# Recognition of a Rop-like protein by a minibinder

The starting design was an 85-residue minibinder set against a helical surface of a Rop-like protein. All structures and binding effects described here were predicted by computation, not measured.

Target sequence: MSDEAQDQKKALAKLKRKATEIAGQIHDIVEDSLWTDYGQLPELSAKLVSACKEVDEFKSNNPVA

Starting design: STLALVKKIGKKLSKDDVKTIVKIYDKLANDEPVEEGISPNEDPDEVGRKLLIILGKKNGVSVADIEKVLKARPIVVTLNILKKV

A model of the two together, with the target as the first chain:
Amino acid sequence: MSDEAQDQKKALAKLKRKATEIAGQIHDIVEDSLWTDYGQLPELSAKLVSACKEVDEFKSNNPVA
Amino acid sequence: STLALVKKIGKKLSKDDVKTIVKIYDKLANDEPVEEGISPNEDPDEVGRKLLIILGKKNGVSVADIEKVLKARPIVVTLNILKKV
Repeated sequence: MSDEAQDQKKALAKLKRKATEIAGQIHDIVEDSLWTDYGQLPELSAKLVSACKEVDEFKSNNPVA
Repeated sequence: STLALVKKIGKKLSKDDVKTIVKIYDKLANDEPVEEGISPNEDPDEVGRKLLIILGKKNGVSVADIEKVLKARPIVVTLNILKKV
């Protein structure tokens, strides 16, 4: 695997981890604190969608990754 | 809940060892130099999971509990919870 392909794979993984962390925060609210923290969900959902779009854009610009 | 299980496991773990695993994970995830014996090409998620299993065994946490958490939650999420415990 070329160094450029490895760098792209790592960059995609970083973007996916960013989205995964936001998804984890939503999961924790839904699972354990829904009745006190549901008010955070609109903002967290927008952040998650934005992070997922970054992943999609990276894949579109770097189809080997 | 799986969040409650992660917190239960976290109460049994050495806080210094958890911080060490988190540092190794963060370095690998950010392409930073890591400690000797860990290749910079290692998958951070795989390394993080292996280290958590080793730490759990060291501290008498059942393998079944650790595997249940690892199956239910991505390692990055699990580590973020553990560093707060």

At the basic end of the site, binder D31 formed salt bridges with target K10 and K14, and the backbone of binder P40 hydrogen-bonded to K10. Binder Y25 and A29, on helix 2, rested against target R17. In the middle, binder P74, V76 and V77 covered target T20, E21 and G24, while binder N80 hydrogen-bonded to E21. At the acidic end, binder R73 engaged target H27, D28 and E31, and the binder's N-terminal S1, T2 and L3 lay over target D28, E31 and D32.

Every edit was made in the binder, and each candidate was built from and compared with the reference, the best design up to that point.

## N41→Y

Loop residue N41 only grazed target Q6 and K10. According to the structural model, N41→Y decreased binding. The candidate had no dependable pose, so its contacts were unknown, but an aromatic ring may have been too bulky for this edge of the site.

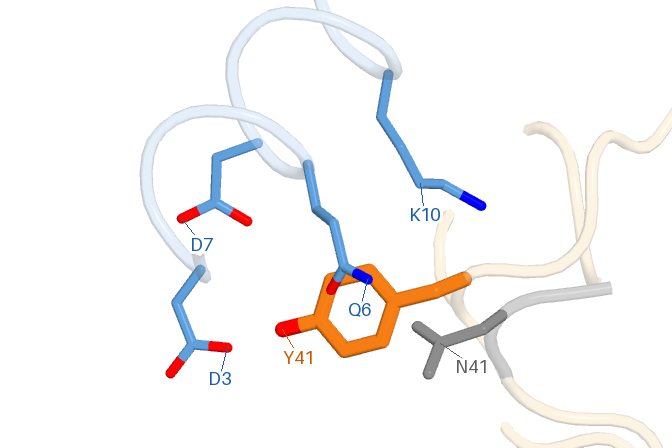
Binder N41→Y, with the old side chain gray, the new one orange, and target D3, Q6, D7 and K10 blue. Dashes in these pictures mark polar contacts in a single prediction; the text goes by what most predictions agree on, which may be fewer bonds.

## P44→Y

P44, in helix 3, made marginal contact with target R17. In the P44→Y variant, the predicted interaction was weakened. No reliable complex emerged. Proline restricts the backbone, and either losing that restraint or adding a large ring could have been responsible.

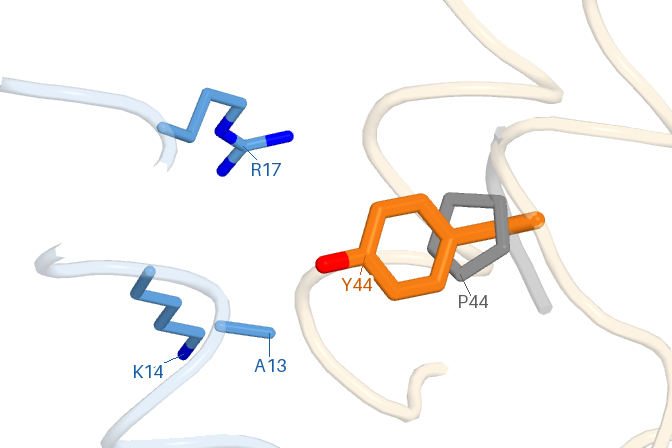
Binder P44→Y beside target A13, K14 and R17.

## L3→G

L3, in helix 1, lay against target D28 and D32. Scoring L3→G suggested poorer binding. The binder's placement became uncertain. Glycine offers no side chain and favors helices poorly, so it may have loosened the N-terminal segment.

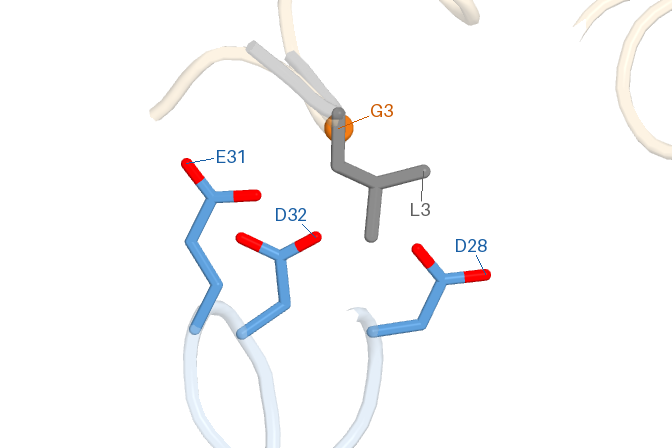
Binder L3→G near target D28, E31 and D32.

## S1→H + P74→S

Both positions were in loops, S1 touching target E31 and P74 touching target T20. Predicted binding strength for S1→H + P74→S seemed lower than for the reference. The model settled on no clear arrangement. Serine may have covered target T20 less well than the proline ring, but the two edits could not be separated.

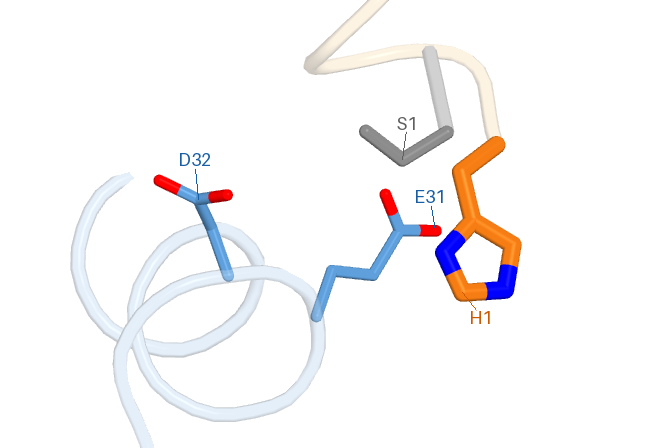
Binder S1→H with target E31 and D32.

## T20→K

The binder's own T20, in helix 2, had no lasting contact with the target. Against the reference, T20→K was predicted to make a poorer binder. Its pose was unresolved, and the contacts offered no explanation.

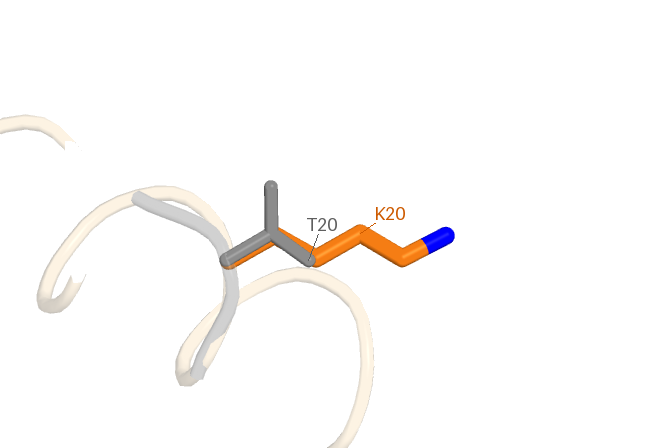
Binder T20→K, with no target residue near enough to draw.

## K7→Y + D31→E

K7, in helix 1, made no regular target contact, whereas loop residue D31 paired with target K10 and K14. The K7→Y + D31→E mutant looked like a step backward in the prediction. It could not be placed with confidence. Glutamate keeps the charge but reaches farther, which may have spoiled the pairing, although the tyrosine could equally have been at fault.

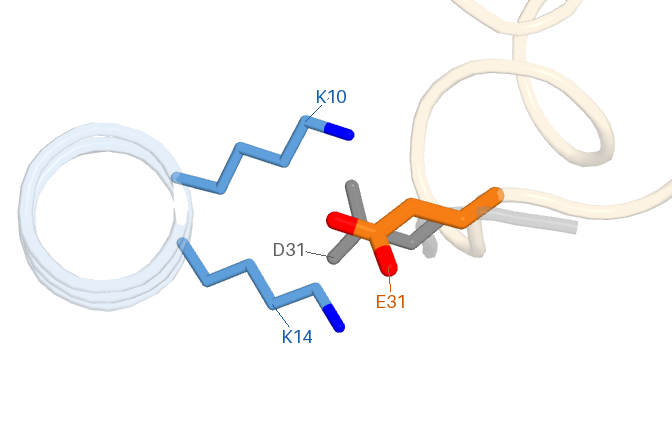
Binder D31→E with target K10 and K14.

## P44→W + R73→K

P44 brushed target R17, while loop residue R73 leaned on and hydrogen-bonded to target H27 and formed salt bridges with D28 and E31. The structural model indicated that P44→W + R73→K decreased binding. No trustworthy pose remained. Lysine lacks arginine's flat, multiply bonding head group, but an aromatic residue at position 44 had already fared poorly alone, so either edit might have accounted for the loss.

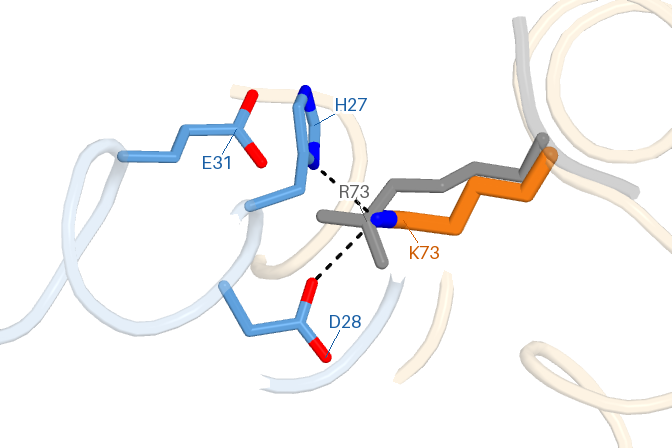
Binder R73→K facing target H27, D28 and E31.

## I81→Y

I81, in helix 5, lightly touched target D28. In the I81→Y variant, the computed interaction was essentially preserved. Tyrosine skimmed target D28 and D32. Elsewhere, binder S1 and Y25 gained hydrogen bonds to target E31 and R17, respectively, and binder K7 gained a salt bridge to target D32, while binder T2 lost its backbone hydrogen bond to E31. These shifts apparently had little net effect, and the edit was not kept.

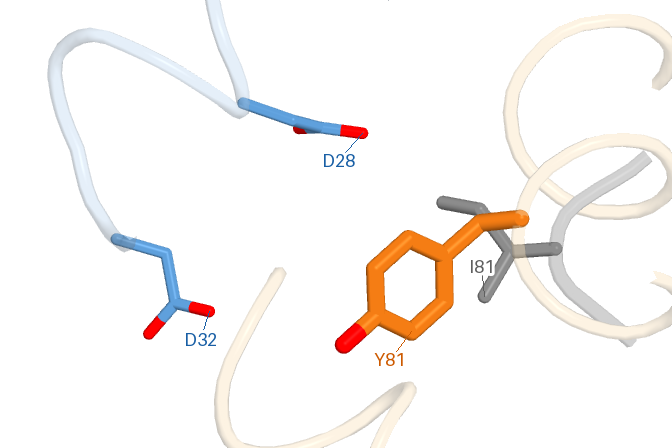
Binder I81→Y near target D28 and D32.

## D31→G

D31 rested on target K10 and paired its charge with K10 and K14. Scoring D31→G pointed to poorer binding. The bound geometry was uncertain. Since this edit came alone, it suggested that the carboxylate beside the lysines mattered, though glycine may also have made the loop too flexible.

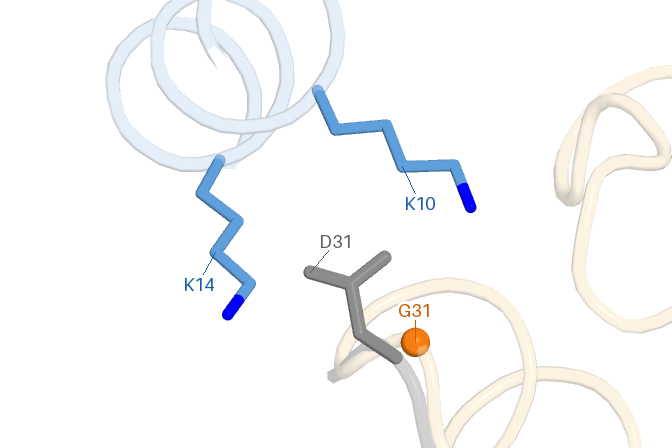
Binder D31→G, laid onto the earlier design's pose, with target K10 and K14.

## D45→Q

D45, in helix 3, lay just within reach of target R17. Modelled binding strength for D45→Q seemed far lower than for the reference. No convincing complex formed. Charges attract even without close contact, so removing an acid near R17 may have cost more than the light touch implied.

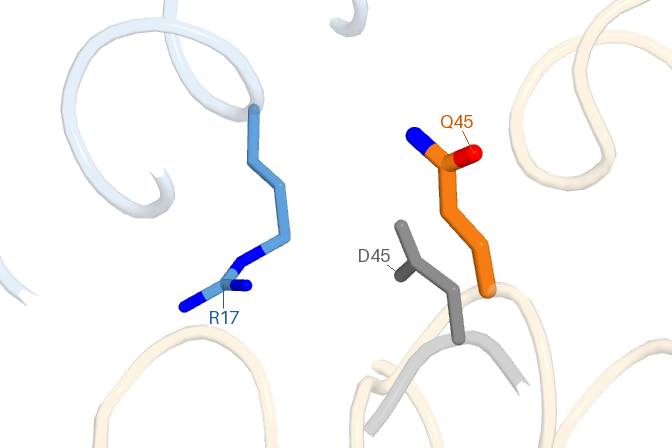
Binder D45→Q beside target R17.

## V77→N

V77, in helix 5, sat against target T20 and G24. Against the reference, V77→N was predicted to make a better binder. Asparagine stayed in contact with target T20 and hydrogen-bonded to its backbone. Binder Y25 and N41 also gained hydrogen bonds, to target R17 and K10, respectively. Glycine leaves the neighboring helix backbone relatively exposed, so target G24 plausibly gave a small amide room to bond there. This candidate became the reference.

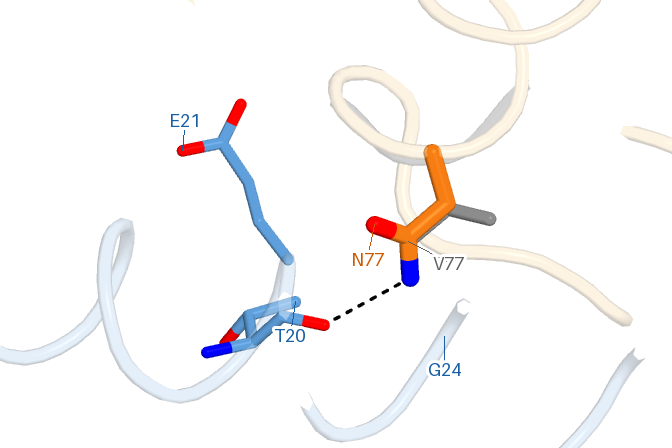
Binder V77→N against target T20, E21 and G24.

## Y25→R + P40→V

Y25 now both lay against and hydrogen-bonded to target R17, while loop residue P40 grazed target K10. Frankly, the Y25→R + P40→V mutant looked like a large step backward in the model. It had no well-defined pose. Repulsion between the new arginine and target R17 was a plausible cause, though losing proline could also have reshaped the loop.

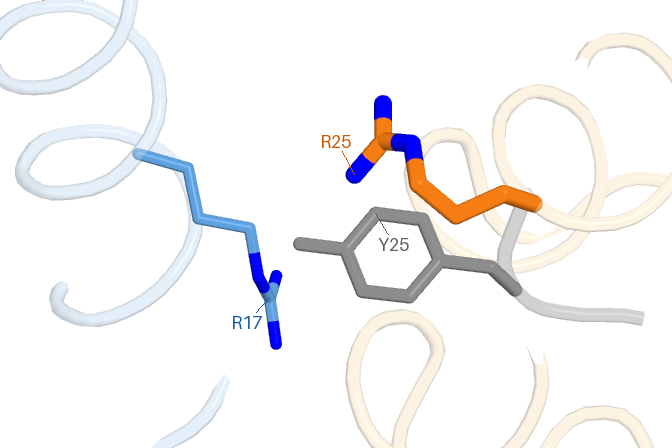
Binder Y25→R with target R17.

## N30→R

N30, in helix 2, scarcely touched target K14. According to the structural model, N30→R decreased binding. Arginine made similarly faint contact with K14, so the contacts alone did not explain the loss. Added positive charge beside the target's lysines may have been unfavorable.

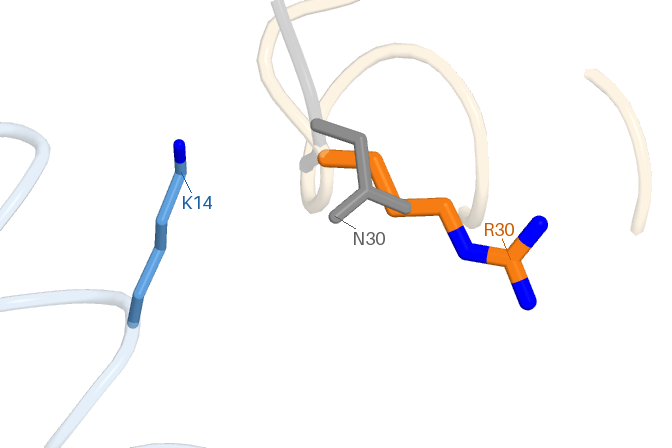
Binder N30→R near target K14.

## V6→I

V6, in helix 1, had no persistent contact with the target. In the V6→I variant, the predicted interaction was strengthened. Isoleucine likewise stayed off the target, but binder R73 now settled against target H27. The extra methyl group may have adjusted the binder's internal packing and acted indirectly. The edit joined V77→N in the reference.

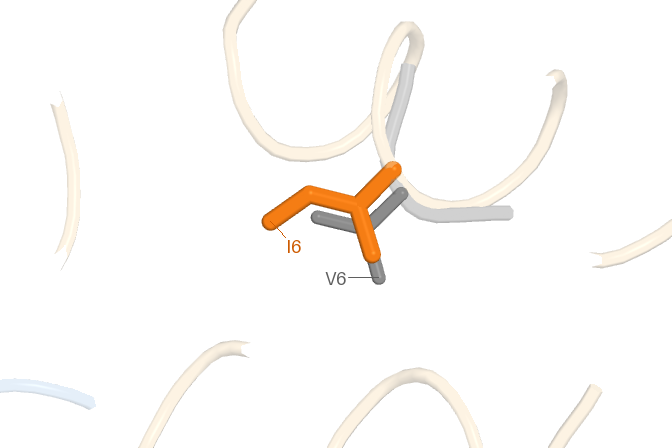
Binder V6→I, with no target residue close enough to show.

## Y25→F + R73→L

Y25 touched and hydrogen-bonded to target R17, and R73 rested on target H27 while pairing with D28. Scoring Y25→F + R73→L suggested much poorer binding. The model gave no reliable placement. Phenylalanine lacks the hydroxyl and leucine the charge, so lost polar bonding was a likely cause, with each edit's share unknown.

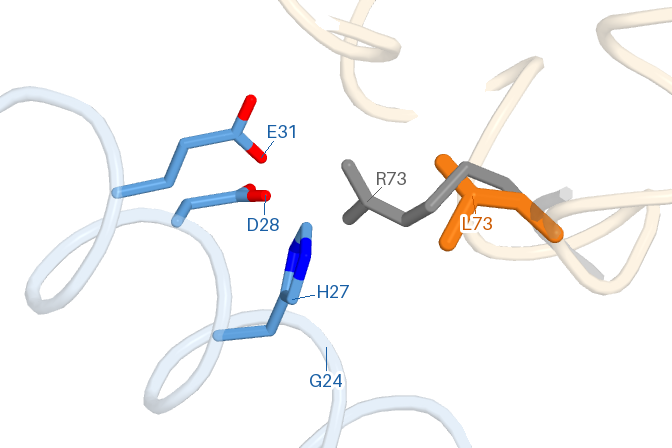
Binder R73→L with target G24, H27, D28 and E31.

## L3→R + E67→K

L3 lay on target D28 and D32, and its backbone hydrogen-bonded to target E31. Binder E67, in helix 4, had no stable target contact. Computed binding strength for L3→R + E67→K seemed higher than for the reference.

R3 only skirted target D28, E31 and D32, and K67 remained off the interface. However, binder S1 gained a hydrogen bond to target D32, and binder T2 nestled against target E31. Both edits made the binder more positive, which may have suited the acidic patch, and arginine, unlike glycine, supports a helix well. Neither edit could be credited alone, and both were carried forward.

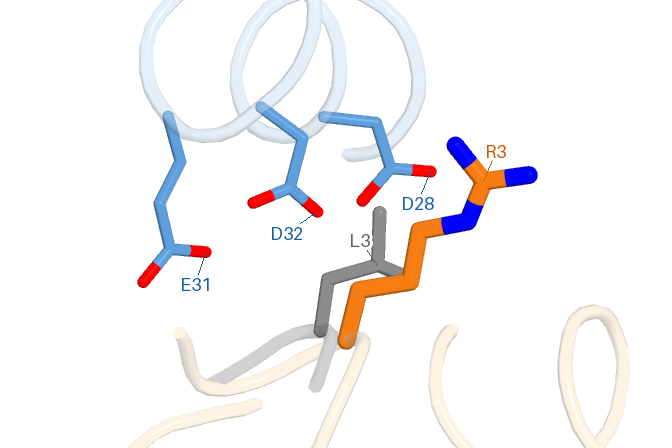
Binder L3→R near target D28, E31 and D32.

## R73→K + N77→H

R73 hydrogen-bonded to the backbone of target G24, lay against H27 and paired with D28. Binder N77 touched target T20 and bonded to its backbone. Against the reference, R73→K + N77→H was predicted to make a far poorer binder. Its position on the target was indeterminate. Backbone hydrogen bonds demand precise geometry, which lysine, the bulkier histidine or both may have failed to supply.

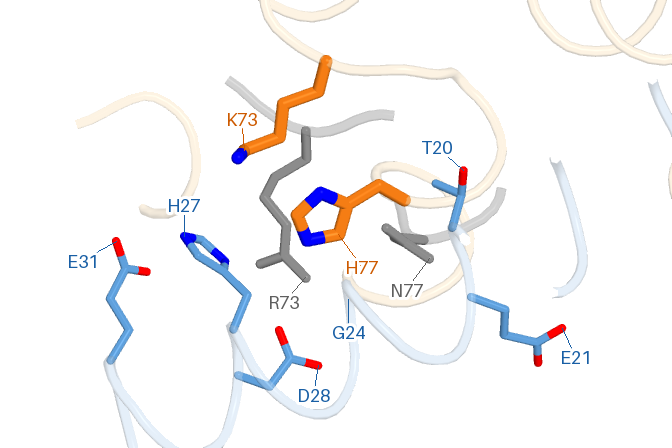
Binder R73→K + N77→H with target T20, E21, G24, H27, D28 and E31.

## D45→S

In this reference, D45 formed a salt bridge with target R17. The D45→S mutant looked like a step backward in predicted binding. Serine made no sustained target contact, and binder N77 no longer rested against target T20. Together with D45→Q, this suggested that the position needed negative charge and that polarity alone was insufficient.

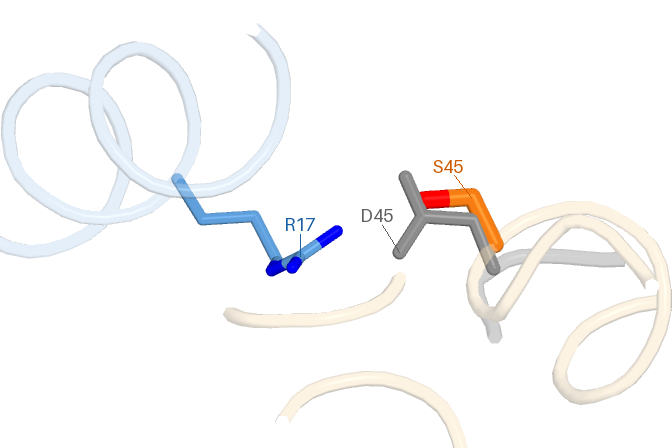
Binder D45→S with target R17.

## The resulting design

The best design overall carried L3→R + V6→I + E67→K + V77→N. It had a confidently modelled interface and was predicted to bind far better than the starting design.

Final sequence: STRALIKKIGKKLSKDDVKTIVKIYDKLANDEPVEEGISPNEDPDEVGRKLLIILGKKNGVSVADIKKVLKARPIVNTLNILKKV

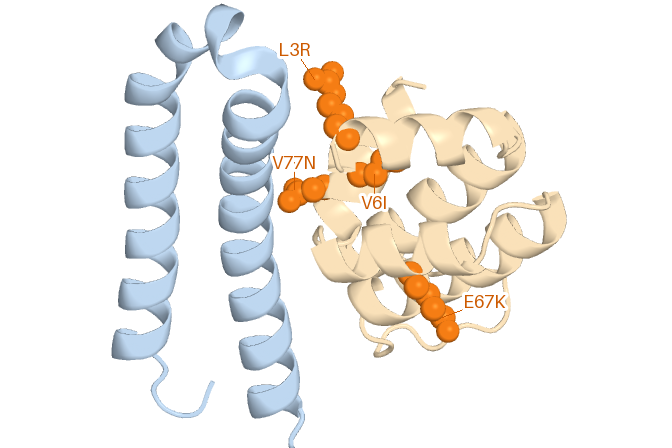
The final complex, with the target pale blue, the binder pale orange and the side chains that differ from the start as orange spheres.

## What this target wanted from a binder

At the basic end, the predictions favored acidic side chains: binder D31 by target K10 and K14, and binder D45 by target R17. Neutral replacements at either position fared worse, as did arginine at binder position 30. Binder Y25 offered R17 both a ring and a hydrogen bond, although it was never edited alone.

In the middle, they favored a small amide at binder position 77 that could reach the backbone of target T20. Around it, binder P74 and V76 supplied nonpolar cover, and binder N80 bonded to target E21.

At the acidic end, they favored keeping binder R73 against target G24, H27 and D28, with the small polar S1 and T2 bonding to target D32 and E31. Every candidate lacking R73 fared worse, though each carried a second edit. Positive residues at binder positions 3 and 67 helped as a pair, and isoleucine at position 6 helped from outside the interface.

The predictions argued against glycine at binder positions 3 and 31, aromatic bulk at 41 and 44, and lysine at 20. Light or absent contact with the target did not make a position safe to edit.